# An antibody Fv against a bacterial response regulator

A tyrosine in a β-strand marks this site on a response regulator from a Cyclobacteriaceae bacterium. Around it lie aliphatic side chains, helices and loops rich in aspartate. Every structure and binding outcome described here is a computational prediction, not a measurement.

Target sequence: MSKVLLVDDEEDICILLSQILAKEGFETTYVLNLEDARERLSTERYDSAFIDLNLPDGIGSQLIPLIKEKDSDTKVIVISAFDSGLAKASKEGADYLIKKPFSRSIVLSALNDLDLR

Starting Fv: VH: QVQLVQSGAEVKKPGASVKVSCRASGYTFDFLKISWVRQAPGQGLEWMGWIIRELGVTDYSQKLQGRVTMTTDTSTNTVYMELRTLQSDDTAVYYCARDKNGEGYISLTNQFIVWGQGTTVTVSS VL: DVVMTQSPLSLPVTLGQPASISCRSSQSLSSRRSSSNLNWFQQGPGQSPRRLIYKVSRRASGVPDRFSGSGSGTDFTLKISRVEAEDVGVYYCMQATKTPPTFGGGTKVEIK

Backbone model:
Amino acid sequence: MSKVLLVDDEEDICILLSQILAKEGFETTYVLNLEDARERLSTERYDSAFIDLNLPDGIGSQLIPLIKEKDSDTKVIVISAFDSGLAKASKEGADYLIKKPFSRSIVLSALNDLDLR
Amino acid sequence: QVQLVQSGAEVKKPGASVKVSCRASGYTFDFLKISWVRQAPGQGLEWMGWIIRELGVTDYSQKLQGRVTMTTDTSTNTVYMELRTLQSDDTAVYYCARDKNGEGYISLTNQFIVWGQGTTVTVSS
Amino acid sequence: DVVMTQSPLSLPVTLGQPASISCRSSQSLSSRRSSSNLNWFQQGPGQSPRRLIYKVSRRASGVPDRFSGSGSGTDFTLKISRVEAEDVGVYYCMQATKTPPTFGGGTKVEIK
Repeated sequence: MSKVLLVDDEEDICILLSQILAKEGFETTYVLNLEDARERLSTERYDSAFIDLNLPDGIGSQLIPLIKEKDSDTKVIVISAFDSGLAKASKEGADYLIKKPFSRSIVLSALNDLDLR
Repeated sequence: QVQLVQSGAEVKKPGASVKVSCRASGYTFDFLKISWVRQAPGQGLEWMGWIIRELGVTDYSQKLQGRVTMTTDTSTNTVYMELRTLQSDDTAVYYCARDKNGEGYISLTNQFIVWGQGTTVTVSS
Repeated sequence: DVVMTQSPLSLPVTLGQPASISCRSSQSLSSRRSSSNLNWFQQGPGQSPRRLIYKVSRRASGVPDRFSGSGSGTDFTLKISRVEAEDVGVYYCMQATKTPPTFGGGTKVEIK
């Protein structure tokens, strides 16, 4: 069963993403800030991560090098309302970029395009 | 239905620069990721880099870093590749190619789904 | 960089007969859970490349079912079950699992 980490300070977005991904057979864990994301990554291995860049304790793109150094096979999907955030994430090794607002169909497209289902 | 139409053939002398254009027609997407790939006579294909038009973000092959620049002109749906300090071994057919694109998202994986017709660049003294 | 080695370099074939092209990578293209991003392109005489196969075995839109791909790890194969005249040209494998994407040296298919 594929494990997914969700990182977004908006808990209702995490819940929605968790419901979409659970319906597709994924095991999801979500955290609401950067510190908790770092802790989860230190203790668990994930097949993919959905990361929002605007976190209360820093910019979420900081996680990308940490994820890729530990396991280059982990797929990183970055979500942002801002083009500048998406540009930065692409330089840091994101596999997929999603612009907010997003739909369920965009999430499913990411799963298909990254061969996660 | 996005099609890629490239500029015409160029003949250059060593030390010169060349700027090849790639115009996307039928555009309906938020993001367009264009790669450039070249093919020297009698040789295989070599990836040069990519640009995401809307973000202005580029990634260049390490071999060509410092000699290549990719830019965009959004008013004409055109991407440019400029190669400077040309030498004879830069003689090649230069292709633009695009990846899968969609509304509000883009994959950073190289796919090369649609190719332009190619632009022959000849570097001779 | 991942080096892609194709064999044979030249493949003369008789119409209606099968053809097989091999591609070997210098590093494994397999991941823990996902298929390799191994692709095949065809370039007809005087033409641009076109994508035939992606993700090892998936046919691109409009590609006849006589083309098939297989393989894993470091070894990949493109097969043409019955060669037709339109199949002449140079075939390239390409990996995009690791950065930068890299191509094989090509296999020229021509009719005897």

H: and L: denote heavy- and light-chain residues, numbered sequentially along each chain; residues without a prefix belong to the target. Initially, CDR-H3 pairs its backbone with D95, L97 and K99 and rests against the tyrosine, Y96. CDR-H2 covers the helix bearing D83 and A87, while the light chain meets D47, D71 and D115. Each candidate is compared with the baseline, the best design up to that point.

## L:R33V

L:R33V is predicted to leave the Fv a much stronger binder. The CDR-L1 arginine forms a salt bridge with D47 and a hydrogen bond with S2. Valine gives up both and packs against D47, D73, K75 and L116, while neighboring L:R32 gains hydrogen bonds to D73 and T74. A compact side chain probably lets the loop settle closer. This candidate becomes the baseline.

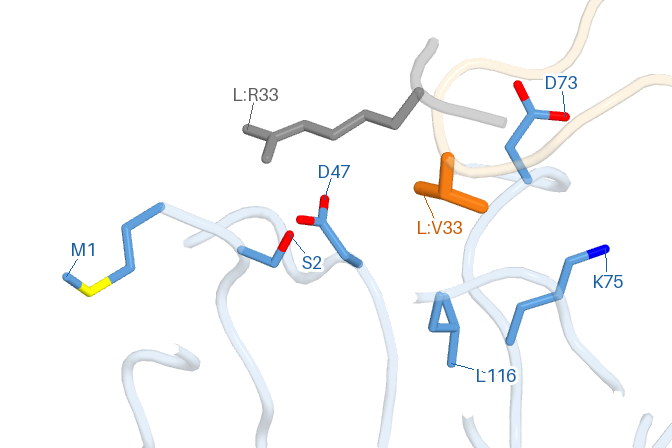
L:R33V near D47, D73, K75 and L116, with the old side chain gray, the new one orange and target residues blue. Throughout, dashed lines are the polar contacts of just the one model drawn; some don't hold up in repeat predictions, and the text doesn't count them.

## H:V57A/L:V33Y

The H:V57A/L:V33Y change hurts predicted binding. In CDR-H2, alanine keeps valine's contact with A87 but no longer reaches K91. The light-chain tyrosine touches only D47, and L:R32 loses hydrogen bonds to Y46 and D73. The ring may be too bulky, although either swap could be responsible. The baseline stands.

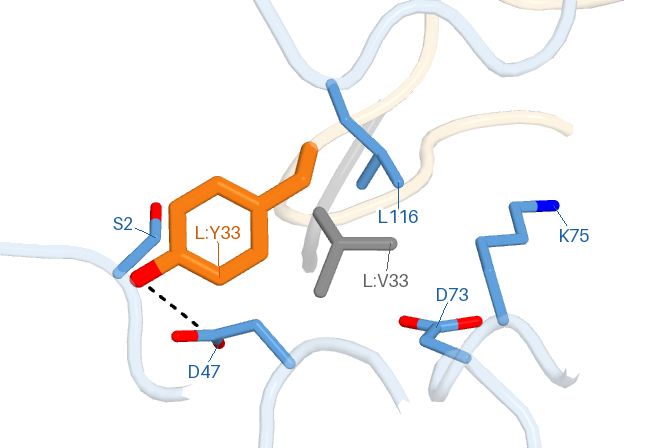
L:V33Y with D47, D73, K75 and L116.

## H:F31Y/H:T58A

H:F31Y/H:T58A, in CDR-H1 and CDR-H2, favors binding in the model. Phenylalanine packs against K99 in the baseline, whereas tyrosine lies against D83 and hydrogen-bonds to it, as its added hydroxyl allows. H:A58 makes a backbone hydrogen bond to K91, where threonine has no stable contact in the baseline. The credit cannot be divided, and both swaps are carried forward.

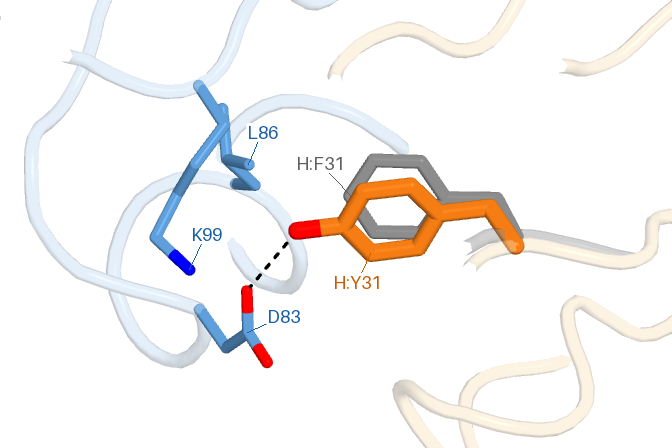
H:F31Y with D83, L86 and K99.

## L:S31L/L:S34T

Predicted affinity declines with L:S31L/L:S34T. Leucine packs against D73, which serine only grazes. Threonine retains the D115 contact, reaches K75 and hydrogen-bonds to D73. However, L:R32 loses its packing on D73, and L:K55 its packing on D115. The new contacts may come at the expense of better ones, and the pair is dropped.

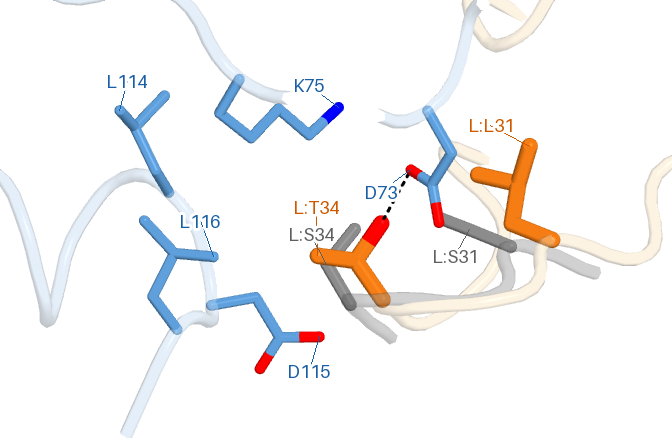
L:S31L/L:S34T with D73, K75 and D115.

## H:Y31A

The H:Y31A variant is a weaker predicted binder than the baseline. Alanine has neither the reach to pack against D83 nor a hydroxyl to bond with it, and H:L55 also loses contact with A87. This single swap suggests that the tyrosine side chain contributes, so it stays.

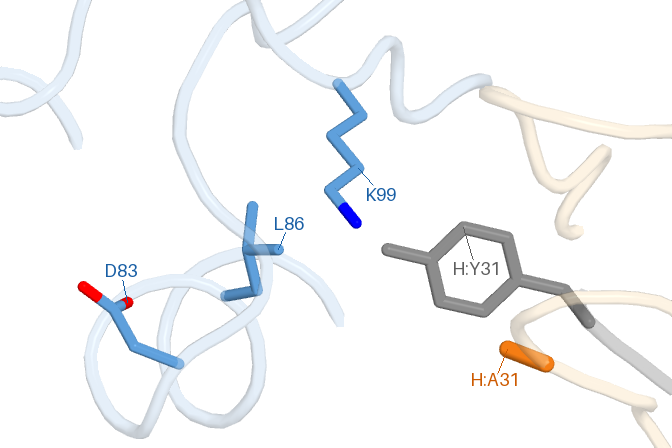
H:Y31A with D83, L86 and K99.

## H:I52H/H:D59K

H:I52H/H:D59K is expected to leave the Fv a much weaker binder. In CDR-H2, isoleucine brushes S90 and aspartate lies against K91; neither replacement holds a contact. The hydrogen bonds from H:Y31 to D83 and from H:A58 to K91 also disappear. Repulsion between the new lysine and K91 is plausible, but histidine may share the blame. Neither swap is kept.

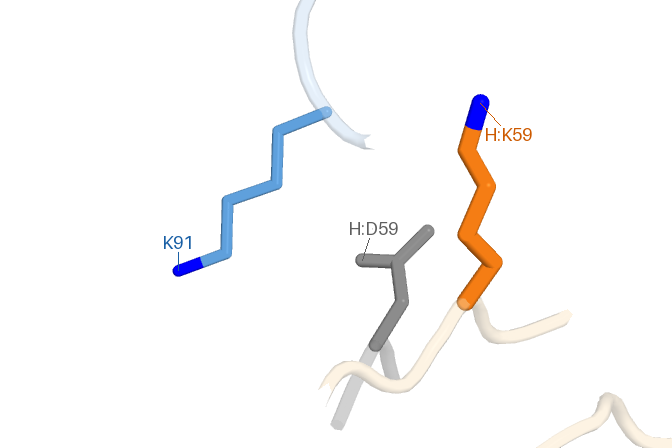
H:D59K with K91.

## L:R32F

The L:R32F change severely hurts modelled binding. Despite the like charge of nearby R45, arginine forms salt bridges with D47 and D71 and hydrogen bonds with Y46, D73 and T74. Phenylalanine makes no lasting contact, and L:S34 and L:S35 lose contacts with D115. The charged, hydrogen-donating guanidinium group appears to anchor CDR-L1, and it is retained.

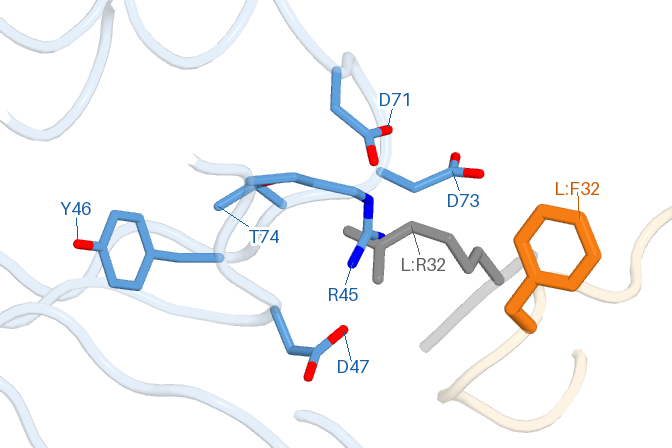
L:R32F with R45, Y46, D47, D71, D73 and T74.

## H:S107R/L:S31G

H:S107R/L:S31G strongly disfavors binding in the prediction. The CDR-H3 arginine preserves serine's packing on Y96 and adds a salt bridge with D113, while glycine, like the serine it replaces, scarcely meets D73. CDR-L1 gains hydrogen bonds to D73 but loses contacts with D115. Crowding by arginine or flexibility from glycine could outweigh the new bonds. The baseline is unchanged.

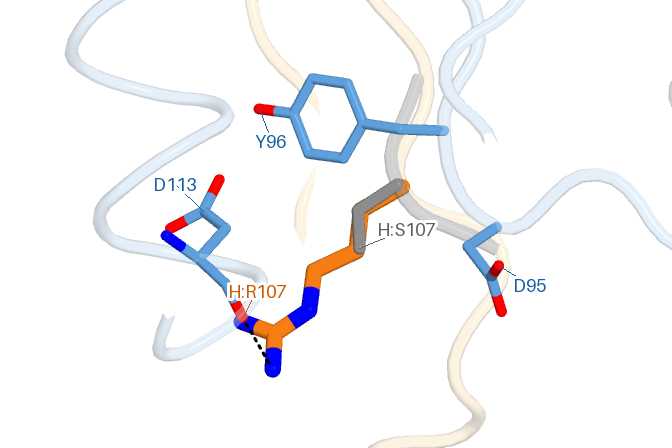
H:S107R with D95, Y96 and D113.

## H:L55M

Computed affinity falls with H:L55M. The CDR-H2 leucine spans D83, L86 and A87, whereas methionine touches only L86. Both are hydrophobic, so the branched shape probably fits this helix better than a flexible, unbranched chain. A new contact between H:Y31 and L86 does not compensate, and leucine stays.

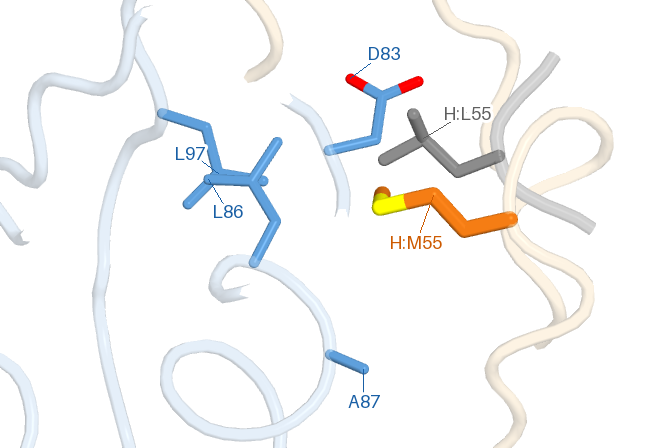
H:L55M with D83, L86 and A87.

## L:R32D

The L:R32D variant is predicted to bind far more weakly than the baseline. Aspartate keeps none of arginine's contacts, and L:S34 and L:S35 again lose contacts with D115. A carboxylate might complement R45, but it would also face D47, D71 and D73. Since neutral phenylalanine fares poorly too, losing arginine's network is the likely common cause. The swap is discarded.

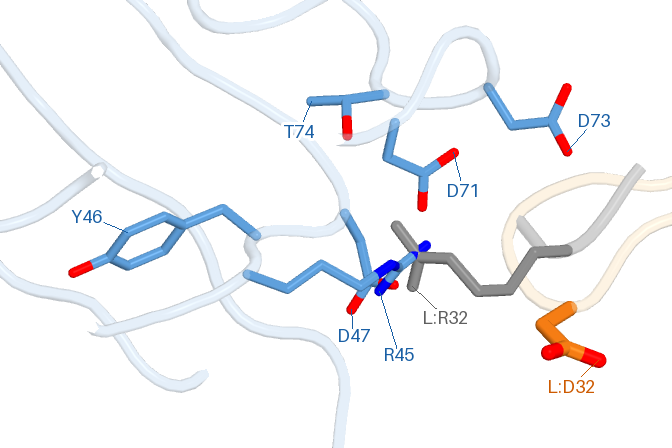
L:R32D with R45, D47, D71 and D73.

## H:S107N/L:T99R

H:S107N/L:T99R leaves the Fv a stronger binder by prediction. Asparagine packs on Y96, as serine does, and neither threonine nor arginine at the CDR-L3 position engages the target consistently. The contacts do not explain the gain. Both swaps enter the baseline.

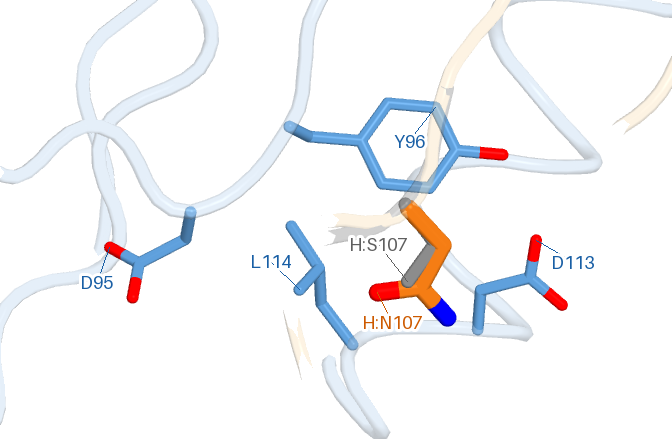
H:S107N with D95, Y96 and D113.

## H:L108A

The H:L108A change greatly hurts predicted binding. This CDR-H3 leucine nestles among S90, A94, D95 and L97, between helix and strand. Alanine preserves the backbone hydrogen bond with D95 but touches none of the other residues. Backbone pairing apparently cannot replace the hydrophobic packing, so leucine remains.

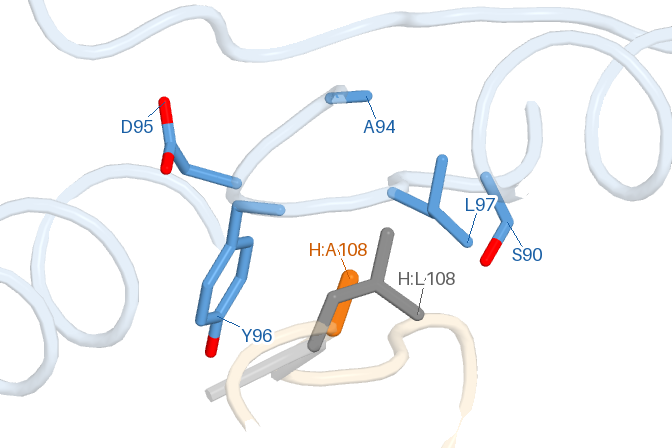
H:L108A with S90, A94, D95 and L97.

## L:V33I

L:V33I has an essentially neutral influence on modelled binding. Isoleucine keeps valine's contacts with D47 and D73 but not those with K75 and L116. At D115, a salt bridge from L:K55 appears and a hydrogen bond from L:S35 is lost. Either β-branched aliphatic residue seems to serve, and the baseline keeps valine.

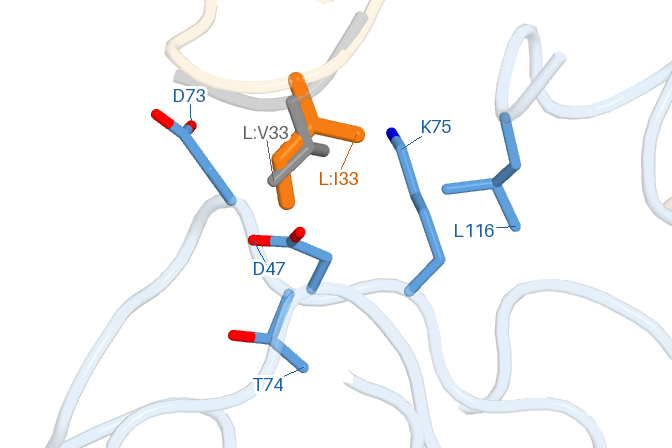
L:V33I with D47, D73, K75 and L116.

## H:E103D/L:R32Y

Predicted affinity drops steeply with H:E103D/L:R32Y. In CDR-H3, glutamate and aspartate alike only skim I106. Tyrosine trades the whole arginine network for a glancing contact with D47, and L:V33 loses D73 and K75. The earlier single swaps point to arginine's removal as the main cause, though H:E103D is not tested alone. The pair is set aside.

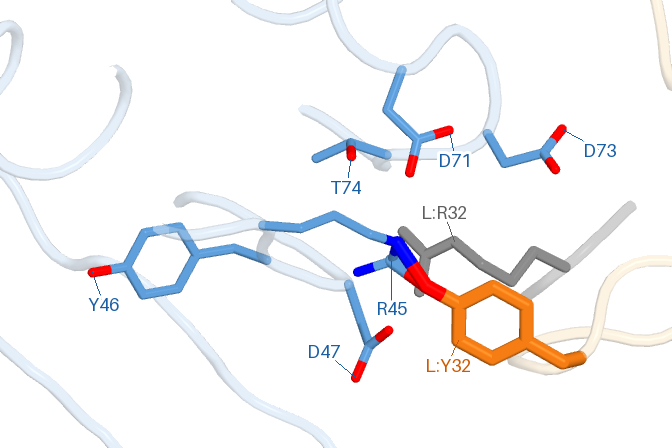
L:R32Y with R45, Y46, D47, D71 and D73.

## L:R32H/L:V33R

The L:R32H/L:V33R variant is a weaker predicted binder than the baseline. Histidine loses arginine's bonds and only brushes D71. The arginine next door forms a salt bridge with D47 but gives up valine's other contacts, and L:R58 loses its salt bridge with D115. The relocated charge may partly compensate, since the decline is milder than with other L:R32 replacements. The baseline holds.

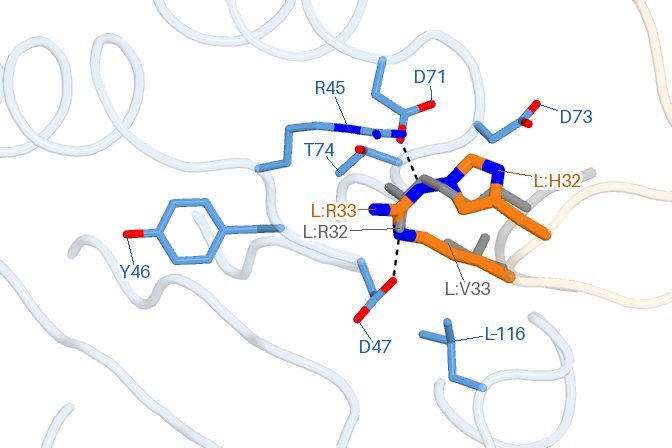
L:R32H/L:V33R with D47, D71, D73 and L116.

## The resulting Fv

The best design carries H:F31Y/H:T58A/H:S107N and L:R33V/L:T99R. It is predicted to bind much more strongly than the starting Fv, with a confidently modelled interface.

Final Fv: VH: QVQLVQSGAEVKKPGASVKVSCRASGYTFDYLKISWVRQAPGQGLEWMGWIIRELGVADYSQKLQGRVTMTTDTSTNTVYMELRTLQSDDTAVYYCARDKNGEGYINLTNQFIVWGQGTTVTVSS VL: DVVMTQSPLSLPVTLGQPASISCRSSQSLSSRVSSSNLNWFQQGPGQSPRRLIYKVSRRASGVPDRFSGSGSGTDFTLKISRVEAEDVGVYYCMQATKRPPTFGGGTKVEIK

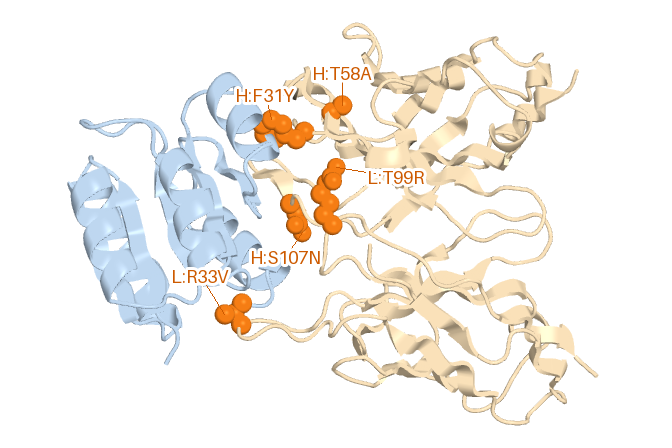
The final complex, with the target pale blue, the Fv pale orange and side chains that differ from the start as orange spheres.

## What the target asks of a binder

The predictions favor two anchors: arginine at L:32, bridging D47 and D71, and leucine at H:108, packed against S90, A94 and L97. Beside the arginine, they prefer valine or isoleucine at L:33. Along the helix, they favor leucine at H:55 and tyrosine at H:31, within hydrogen-bonding reach of D83.

CDR-H3 backbone pairing with the strand, H:Y105 against Y96 and the H:K100 salt bridge with D113 are present in both the starting and final models, although no swap tests them directly. H:A58, H:N107 and L:R99 have support only as members of pairs.

The predictions argue against aromatic or acidic residues at L:32, arginine at L:33, alanine at H:108 or H:31, and methionine at H:55. Paired swaps also suggest caution with tyrosine at L:33, lysine facing K91 and arginine at H:107. Despite the site's many aspartates, an extra salt bridge does not ensure better predicted binding; the models favor a charge that fits without disturbing its neighbors.